Shaping a nanobody against a bacterial ASCH domain-containing protein

The starting design is a nanobody of 119 residues that sits with all three of its CDR loops against the target, a bacterial ASCH domain-containing protein. Every structure and binding effect here is inferred by computation rather than observed.

The target sequence: MTDIAERWWQALRRDRPDLALPEQYDLWYFGDSEDLARELLELVLAGTKTATAGLVWGADEAGTPKPGGYSLITDFDGTPRCVLQTMEVRVLPFDRVDAAFAHDEGEDDRSLASWREAHWSYFGRRCAELGREPTLDMPVFCERFRLVYPQPRG

The starting nanobody: QVKLQESGGGLVQPGESLTLSCAVSVRLSIFISMGWYRQAPGKQREMVASISFNGRTNYLDSVKGRFTVSRDNTKNTVKLQMNSLKPEDTAIYYCNAASRTRGFTDDYWGQGTQVTVSS

Structure prediction before any mutation:
């Protein structure tokens, strides 16, 4: 009955009651390919990536980021790797995402120019799946998070 | 590439059983949910049975108690056991799997297998 992700979550709740992890969590991986998911996860584990952006178009309610919500992040193959807590969510047009957010996403050289190029490509693939064209005003979830587990221990 | 391939469909008499199987080309742990949909002529596709990443199952009311969805992570297969089949169960049955990135669910579908319950 219990899947590997749920067993992992419940074991963490038992072993680390100090984290006060809830029963409910979102289960997902970064990006849309094995290589991208691995790359972005490593940036999170390194502390470089503390934000992520998602396309509002086509988003389902269950996957929509909510302030205070918890996420179990997996590798592309579904292996649990870390726990995040969403701290802040804003919805902005694509062309209004600013350099501070791009830096917090921690990707490439952390510049806004690189962020725009990479995310235009990424969101473009999502738009194609939806039968839509990407636009500069397409709405984007701008989510900031903290790494809850694993965390350094003194 | 993710590929789903159904098998096990066919023609049966009312009250008989069938087992549908869905072979999946990747580890099942990649998916937040897997399941079966069906579409009868002139009707919209409807969810029949699903199994989530945490093992919870959900069933269409009209098949509850007769159908059982299961998965085998070692063989990368999803199955639908269909008991006490009725003519109204006649449809094309589709295997579905869904994976999730932030805010977006990617759905994967098989090509479907015909189930016909004669009257």
């Amino acid at each position: 009955m219990t899947d590997i992700a749920e067993r992992w979550w419940q074991a963490l709740r038992r072993d680390r009651p100090d984290l006060a992890l809830p029963e409910q969590y979102d289960l997902w991986y970064f990006g849309d390919s094995e290589d991208l998911a691995r790359e972005l996860l490593e940036l999170v584990l390194a502390g470089t990536k503390t934000a992520t952006a998602g396309l509002v178009w086509g988003a389902d309610e269950a996957g929509t980021p909510k302030p205070g919500g918890y996420s179990l992040i997996t590798d592309f193959d579904g292996t649990p790797r870390c726990v995040l807590q969403t701290m802040e969510v804003r919805v902005l047009p694509f062309d209004r995402v600013d350099a501070a957010f791009a830096h917090d996403e921690g990707e490439d050289d952390r510049s806004l120019a690189s962020w725009r190029e990479a995310h235009w490509s990424y969101f473009g693939r999502r738009c194609a799946e939806l039968g839509r064209e990407p636009t500069l005003d397409m709405p984007v979830f701008c989510e900031r998070f903290r790494l809850v587990y694993p965390q350094p221990r003194g | 590439q993710v590929k789903l391939q159904e098998s096990g469909g066919g023609l049966v008499q009312p009250g008989e059983s069938l087992t549908l199987s869905c072979a999946v080309s990747v580890r099942l742990s990649i998916f937040i949910s897997m399941g079966w949909y069906r579409q009868a002529p002139g009707k919209q596709r409807e969810m029949v049975a699903s199994i989530s990443f945490n093992g919870r199952t959900n069933y269409l009311d009209s098949v509850k108690g007769r159908f059982t969805v299961s998965r085998d992570n070692t063989k990368n297969t999803v199955k639908l056991q269909m008991n006490s089949l009725k003519p109204e169960d006649t449809a094309i049955y589709y295997c579905n799997a869904a994976s999730r990135t932030r805010g977006f669910t990617d759905d994967y579908w098989g090509q479907g297998t015909q189930v016909t319950v004669s009257s």

Numbering runs sequentially along each chain, with no antibody scheme. CDR1 lies by the target's Asp77 and Leu27, CDR2 covers its Tyr25 and Glu6, and framework Arg71 pairs with its Asp3. CDR3 spreads over a mixed surface that includes the target's Asp26, Trp28, Arg126 and Glu143. Each variant is compared with the incumbent, the best design so far.

What does R27F, in CDR1, do to the nanobody's affinity for the target? It lowers the predicted affinity. Arg27 forms a salt bridge with the target's Asp77, whereas the phenylalanine variant cannot be placed reliably on the target. An aromatic ring may be a poor fit beside this acidic loop, but without a trustworthy structure the cause stays uncertain.

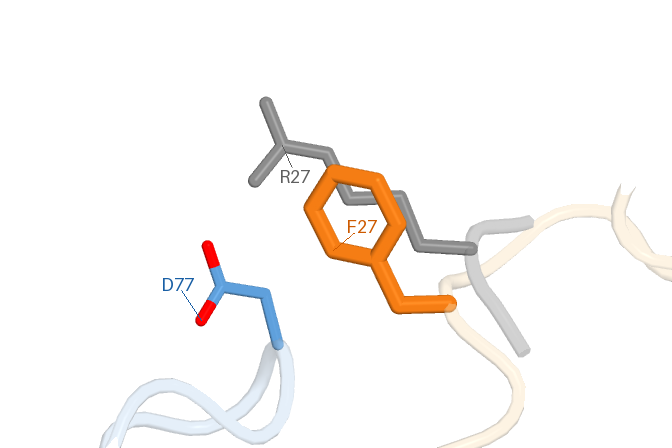
R27F beside the target's Asp77, with the old side chain in gray, the new one in orange and the target in blue. Here and below, any dashes link polar atoms that lie close in one sampled model; only those that persist from model to model count as bonds in the text.

Would G103L, in CDR3, disrupt binding? No, modelled binding looks undisturbed. Gly103 makes a backbone hydrogen bond with the target's Gly63. Leucine bonds to the backbone of the target's Asp60 instead and rests against its Gly54, Ala59 and Phe141. The nanobody's Arg100 and Thr101 lose contacts, which may offset the gain, and glycine stays.

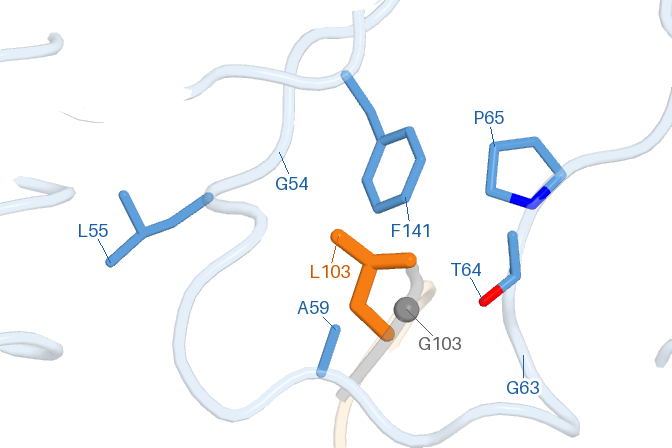
G103L among the target's Gly54, Ala59, Gly63 and Phe141.

Does F104S, next along CDR3, strengthen or weaken the complex? It is predicted to weaken it. Phe104 lies against the target's Gly58, Arg126 and Leu130, and with serine no dependable binding arrangement emerges. A small polar side chain probably cannot replace the broad nonpolar surface of the ring.

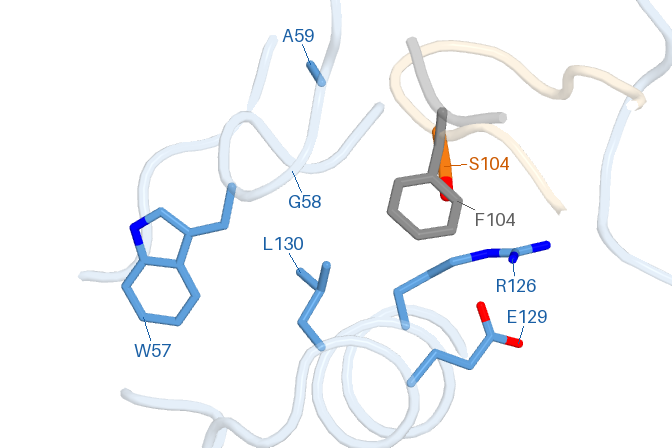
F104S with the target's Gly58, Arg126 and Leu130.

If the N54Q variant were made, would it lose its grip? No, its grip is expected to tighten. Asn54, in CDR2, simply rests against the target's Glu6. Glutamine keeps that contact and adds hydrogen bonds to Glu6 and to the backbone of the target's Glu23. Its extra methylene plausibly brings the same amide group within reach of these partners. This variant becomes the incumbent.

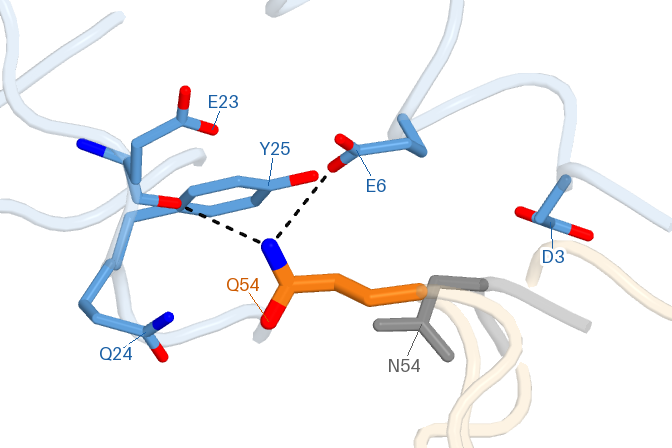
N54Q near the target's Glu6 and Glu23.

What does F53H, also in CDR2, do to affinity? Nothing meaningful, as computed affinity holds steady. Histidine covers the target's Tyr25 and Leu27 just as phenylalanine does, suggesting that either flat ring serves. A backbone hydrogen bond to the target's Asp3 appears, while the nanobody's Thr105 loses its bond to the target's Asp60. Phe53 is retained.

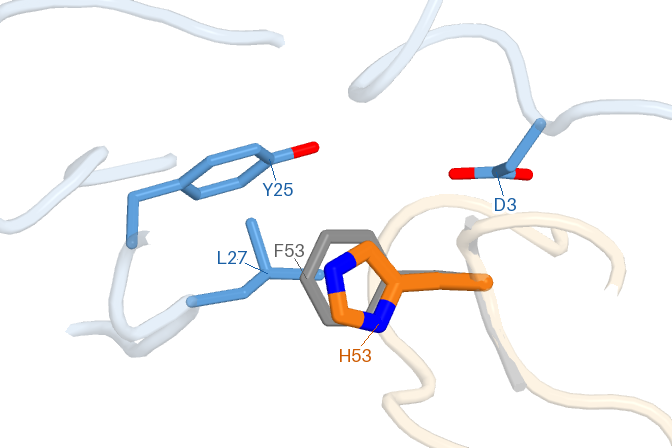
F53H with the target's Asp3, Tyr25 and Leu27.

Would L28G, in CDR1, disrupt binding? Yes, predicted binding is severely disrupted. Leu28 only grazes the target's Asp3, and the glycine variant finds no convincing position, so direct contacts do not explain the loss. Leucine may support the shape of its own loop, which flexible glycine could fail to hold.

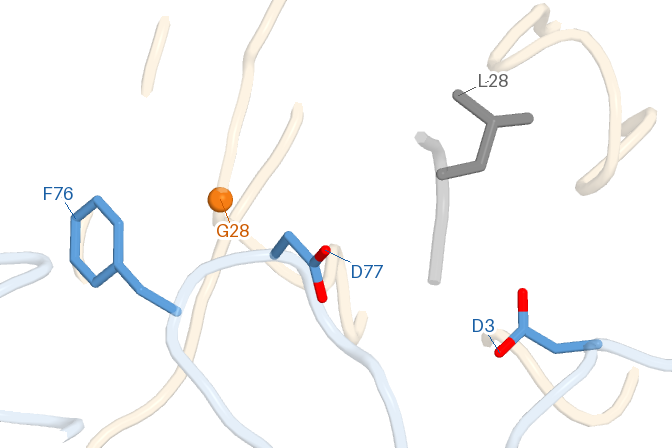
L28G laid onto the incumbent's pose, near the target's Asp3, Phe76 and Asp77.

Does I30R, in the same loop, strengthen or weaken the complex? It strengthens the modelled complex. Ile30 leans on the target's Tyr29, whereas arginine lies along its Phe76 and Asp77 and donates a hydrogen bond to the Phe76 backbone. A long, positive side chain seems well suited to this acidic loop. Elsewhere, the nanobody's Phe53 gains a backbone bond with the target's Asp3, and Arg100 in CDR3 slips off the target's Gly63. The incumbent now carries N54Q+I30R.

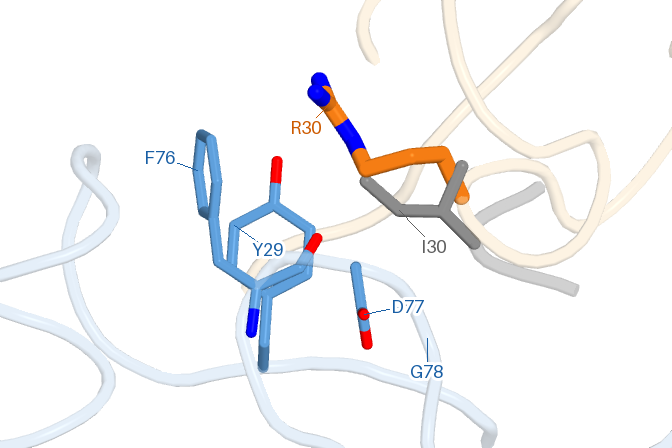
I30R beside the target's Tyr29, Phe76 and Asp77.

If the R27T variant were made, would its hold on the target loosen? No, its predicted grip stays about the same. In the incumbent, Arg27 has a salt bridge with the target's Asp77 and a hydrogen bond to its Thr79, while threonine merely brushes Asp77. The bridge thus looks dispensable, at least with Arg30 nearby, and the earlier trouble with phenylalanine may owe more to the ring than to the missing charge. Arg27 stays.

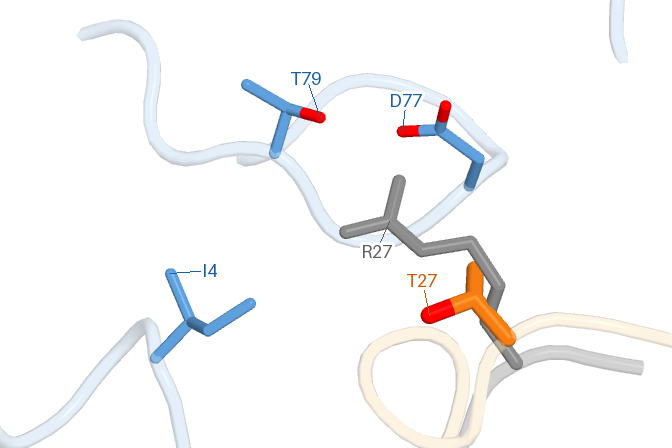
R27T with the target's Ile4, Asp77 and Thr79.

What does R100T, in CDR3, do to affinity? It leaves computed affinity essentially unchanged. Arg100 sits against the target's Trp28 and Ala62, and the much shorter threonine reaches both. In this incumbent the position appears to supply surface contact more than charge. The substitution is not carried forward.

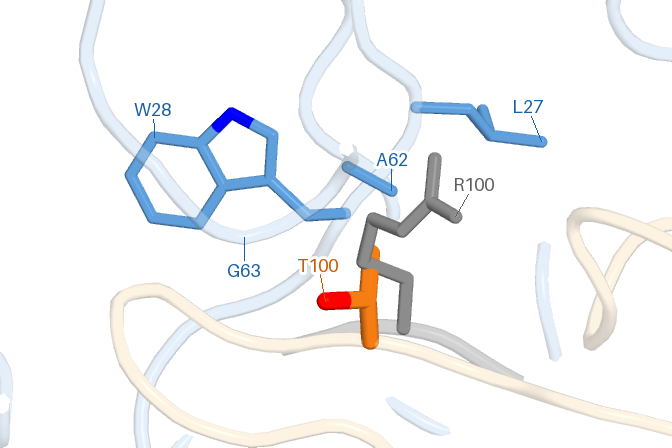
R100T next to the target's Trp28 and Ala62.

Would G103P disrupt binding? No, binding appears intact in the prediction. Like leucine, proline trades the backbone bond with the target's Gly63 for one with its Asp60, and meets its Gly54, Ala59 and Phe141. The nanobody's Phe104 loses touch with the target's Leu130, perhaps cancelling any benefit, and the incumbent stands.

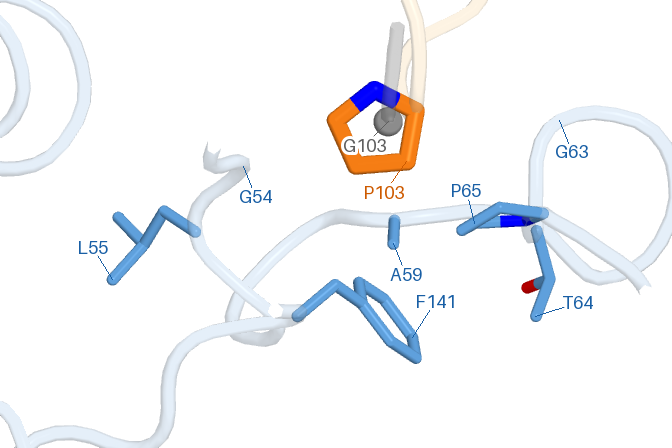
G103P among the target's Gly54, Ala59, Gly63 and Phe141.

Does S29H, in CDR1, strengthen or weaken the complex? It is predicted to do neither. Both side chains touch the target's Ile4 and Gly78, but serine hydrogen-bonds to the backbone of its Asp77, while histidine bonds to and rests on its Asp3. This looks like an even exchange of polar partners, and Ser29 is kept.

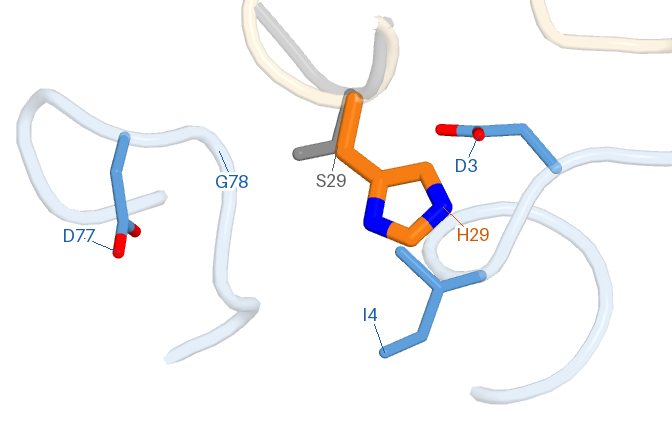
S29H with the target's Asp3, Ile4, Asp77 and Gly78.

If the G103H variant were made, would it lose its grip? No, much the same grip is expected. Histidine keeps a hydrogen bond to glycine's partner, the target's Gly63, adds a backbone bond with its Asp60, and nestles against its Gly54, Pro65 and Phe141. Losses elsewhere, including the bond from the nanobody's Thr101 to the target's Arg126, may balance these additions. Glycine remains.

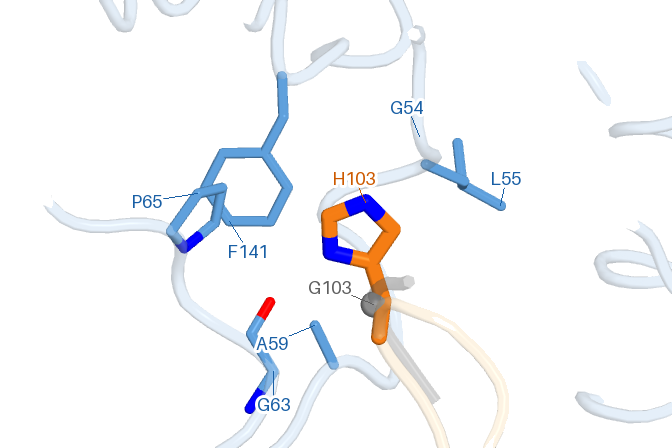
G103H near the target's Gly54, Gly63, Pro65 and Phe141.

What does G103S do to affinity? Very little, according to the prediction. Serine gives up the backbone bond with the target's Gly63 and only skims the surrounding surface, while the nanobody's Phe104 exchanges the target's Leu130 for its Ala59. That backbone bond is apparently not essential, but there is no gain to carry forward.

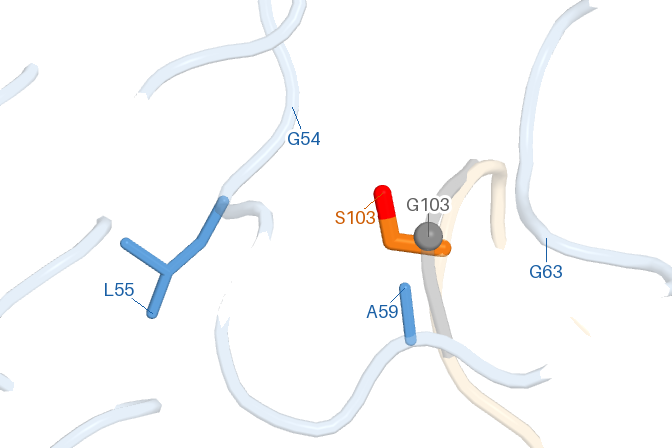
G103S with the target's Gly54, Leu55, Ala59 and Gly63.

Would R102L, in CDR3, disrupt binding? Yes, modelled binding suffers. Arg102 forms salt bridges with the target's Asp26 and Glu143, hydrogen-bonds to its Thr86, and lies against its Trp28 and Pro65. Leucine keeps the nonpolar contacts and adds the target's Thr52, Ala53 and Gly54, but its side chain can neither pair with a charge nor donate a hydrogen bond. The extra packing seemingly cannot repay that loss.

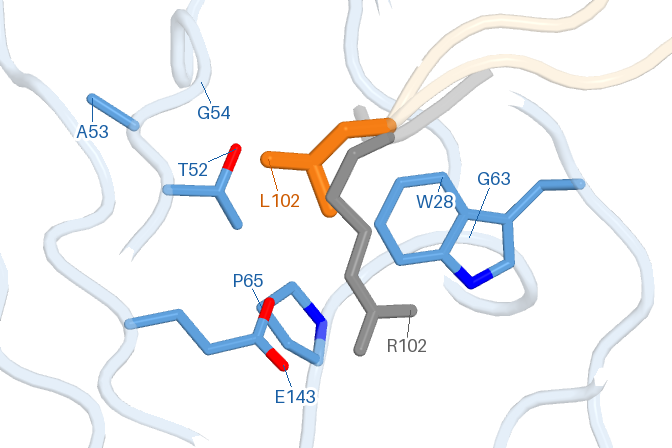
R102L among the target's Trp28, Thr52, Pro65 and Glu143.

Does R30K strengthen or weaken the complex? Neither, as the computed strength is about the same. Lysine preserves the hydrogen bond to the backbone of the target's Phe76, and trades arginine's packing along that loop for contact and a hydrogen bond with the target's Tyr29. The nanobody's Arg27 also loses its salt bridge. Either long, positive donor seems to serve at position 30, and arginine stays.

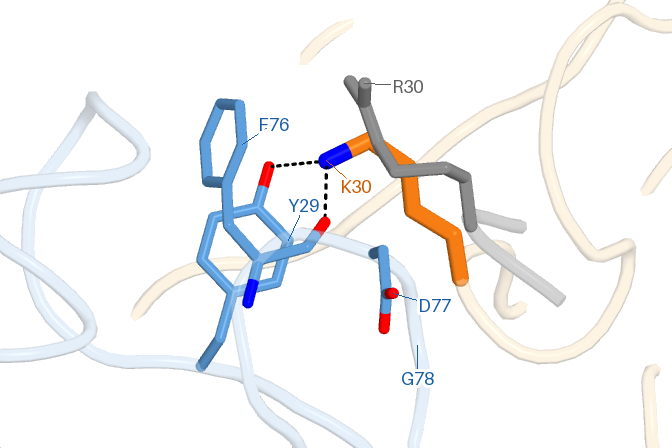
R30K beside the target's Tyr29, Phe76 and Asp77.

If the F104D variant were made, would it lose its grip? Yes, its predicted grip loosens greatly. Aspartate gains a salt bridge with the target's Arg126, but gives up the ring's contacts with its Gly58 and Leu130 and brings a negative charge close to its Glu129. Taken with the serine result, this suggests that the site needs nonpolar bulk, with repulsion probably adding to the damage here.

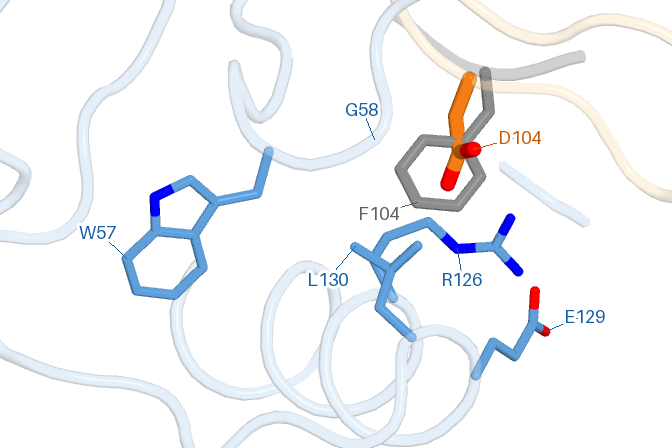
F104D with the target's Gly58, Arg126, Glu129 and Leu130.

What does R56M, in CDR2, do to affinity? Modelled affinity holds steady. Arg56 hardly reaches the target's Gln24, and methionine makes no lasting contact, as befits a position at the rim. The nanobody's Arg71 loses its salt bridge with the target's Asp3 at no evident cost. The incumbent is unchanged.

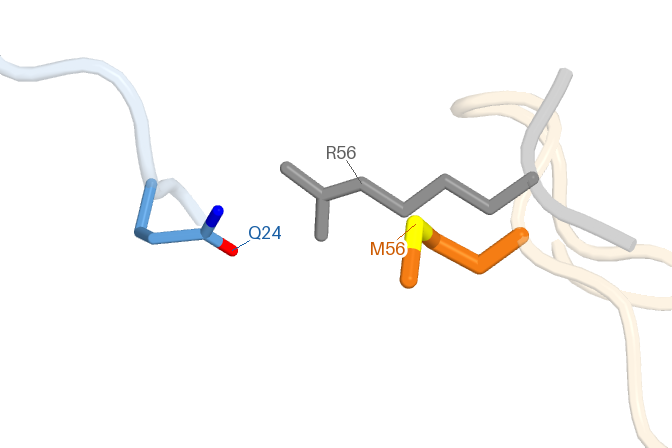
R56M near the target's Gln24.

The best design overall is therefore N54Q+I30R. It is predicted to bind far better than the starting nanobody, although confidence in its modelled interface is only moderate.

Its sequence: QVKLQESGGGLVQPGESLTLSCAVSVRLSRFISMGWYRQAPGKQREMVASISFQGRTNYLDSVKGRFTVSRDNTKNTVKLQMNSLKPEDTAIYYCNAASRTRGFTDDYWGQGTQVTVSS

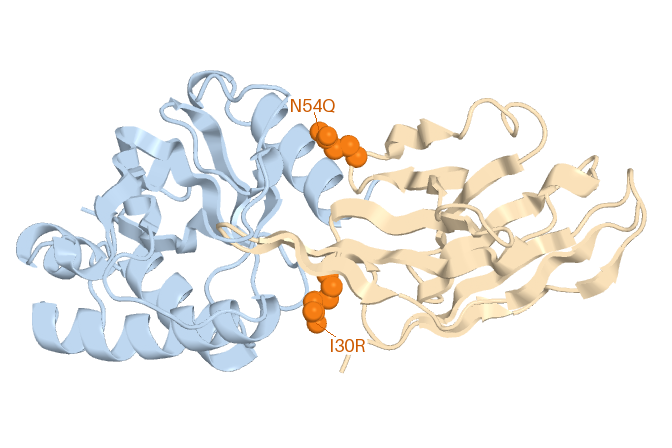
The whole final complex, with the target in pale blue, the nanobody in pale orange and the side chains of N54Q+I30R as orange spheres.

So what does this target want from a binder? In CDR3, the predictions favor arginine at position 102, paired with the target's Asp26 and Glu143, and a large nonpolar ring at 104, against its Gly58, Arg126 and Leu130. In the other loops they favor polar side chains with reach: glutamine at 54 for the target's Glu6, and arginine or lysine at 30 for the backbone of its Phe76. They also favor keeping the nanobody's Leu28, even though it scarcely meets the target.

Binder positions 29, 53, 56, 100 and 103 tolerate the substitutions tried without a predicted gain, so added contacts alone are a poor guide. Position 27 accepts threonine, at least alongside Arg30. The predictions argue against phenylalanine at 27, glycine at 28, a nonpolar replacement for the charge at 102, and a small polar or acidic side chain at 104.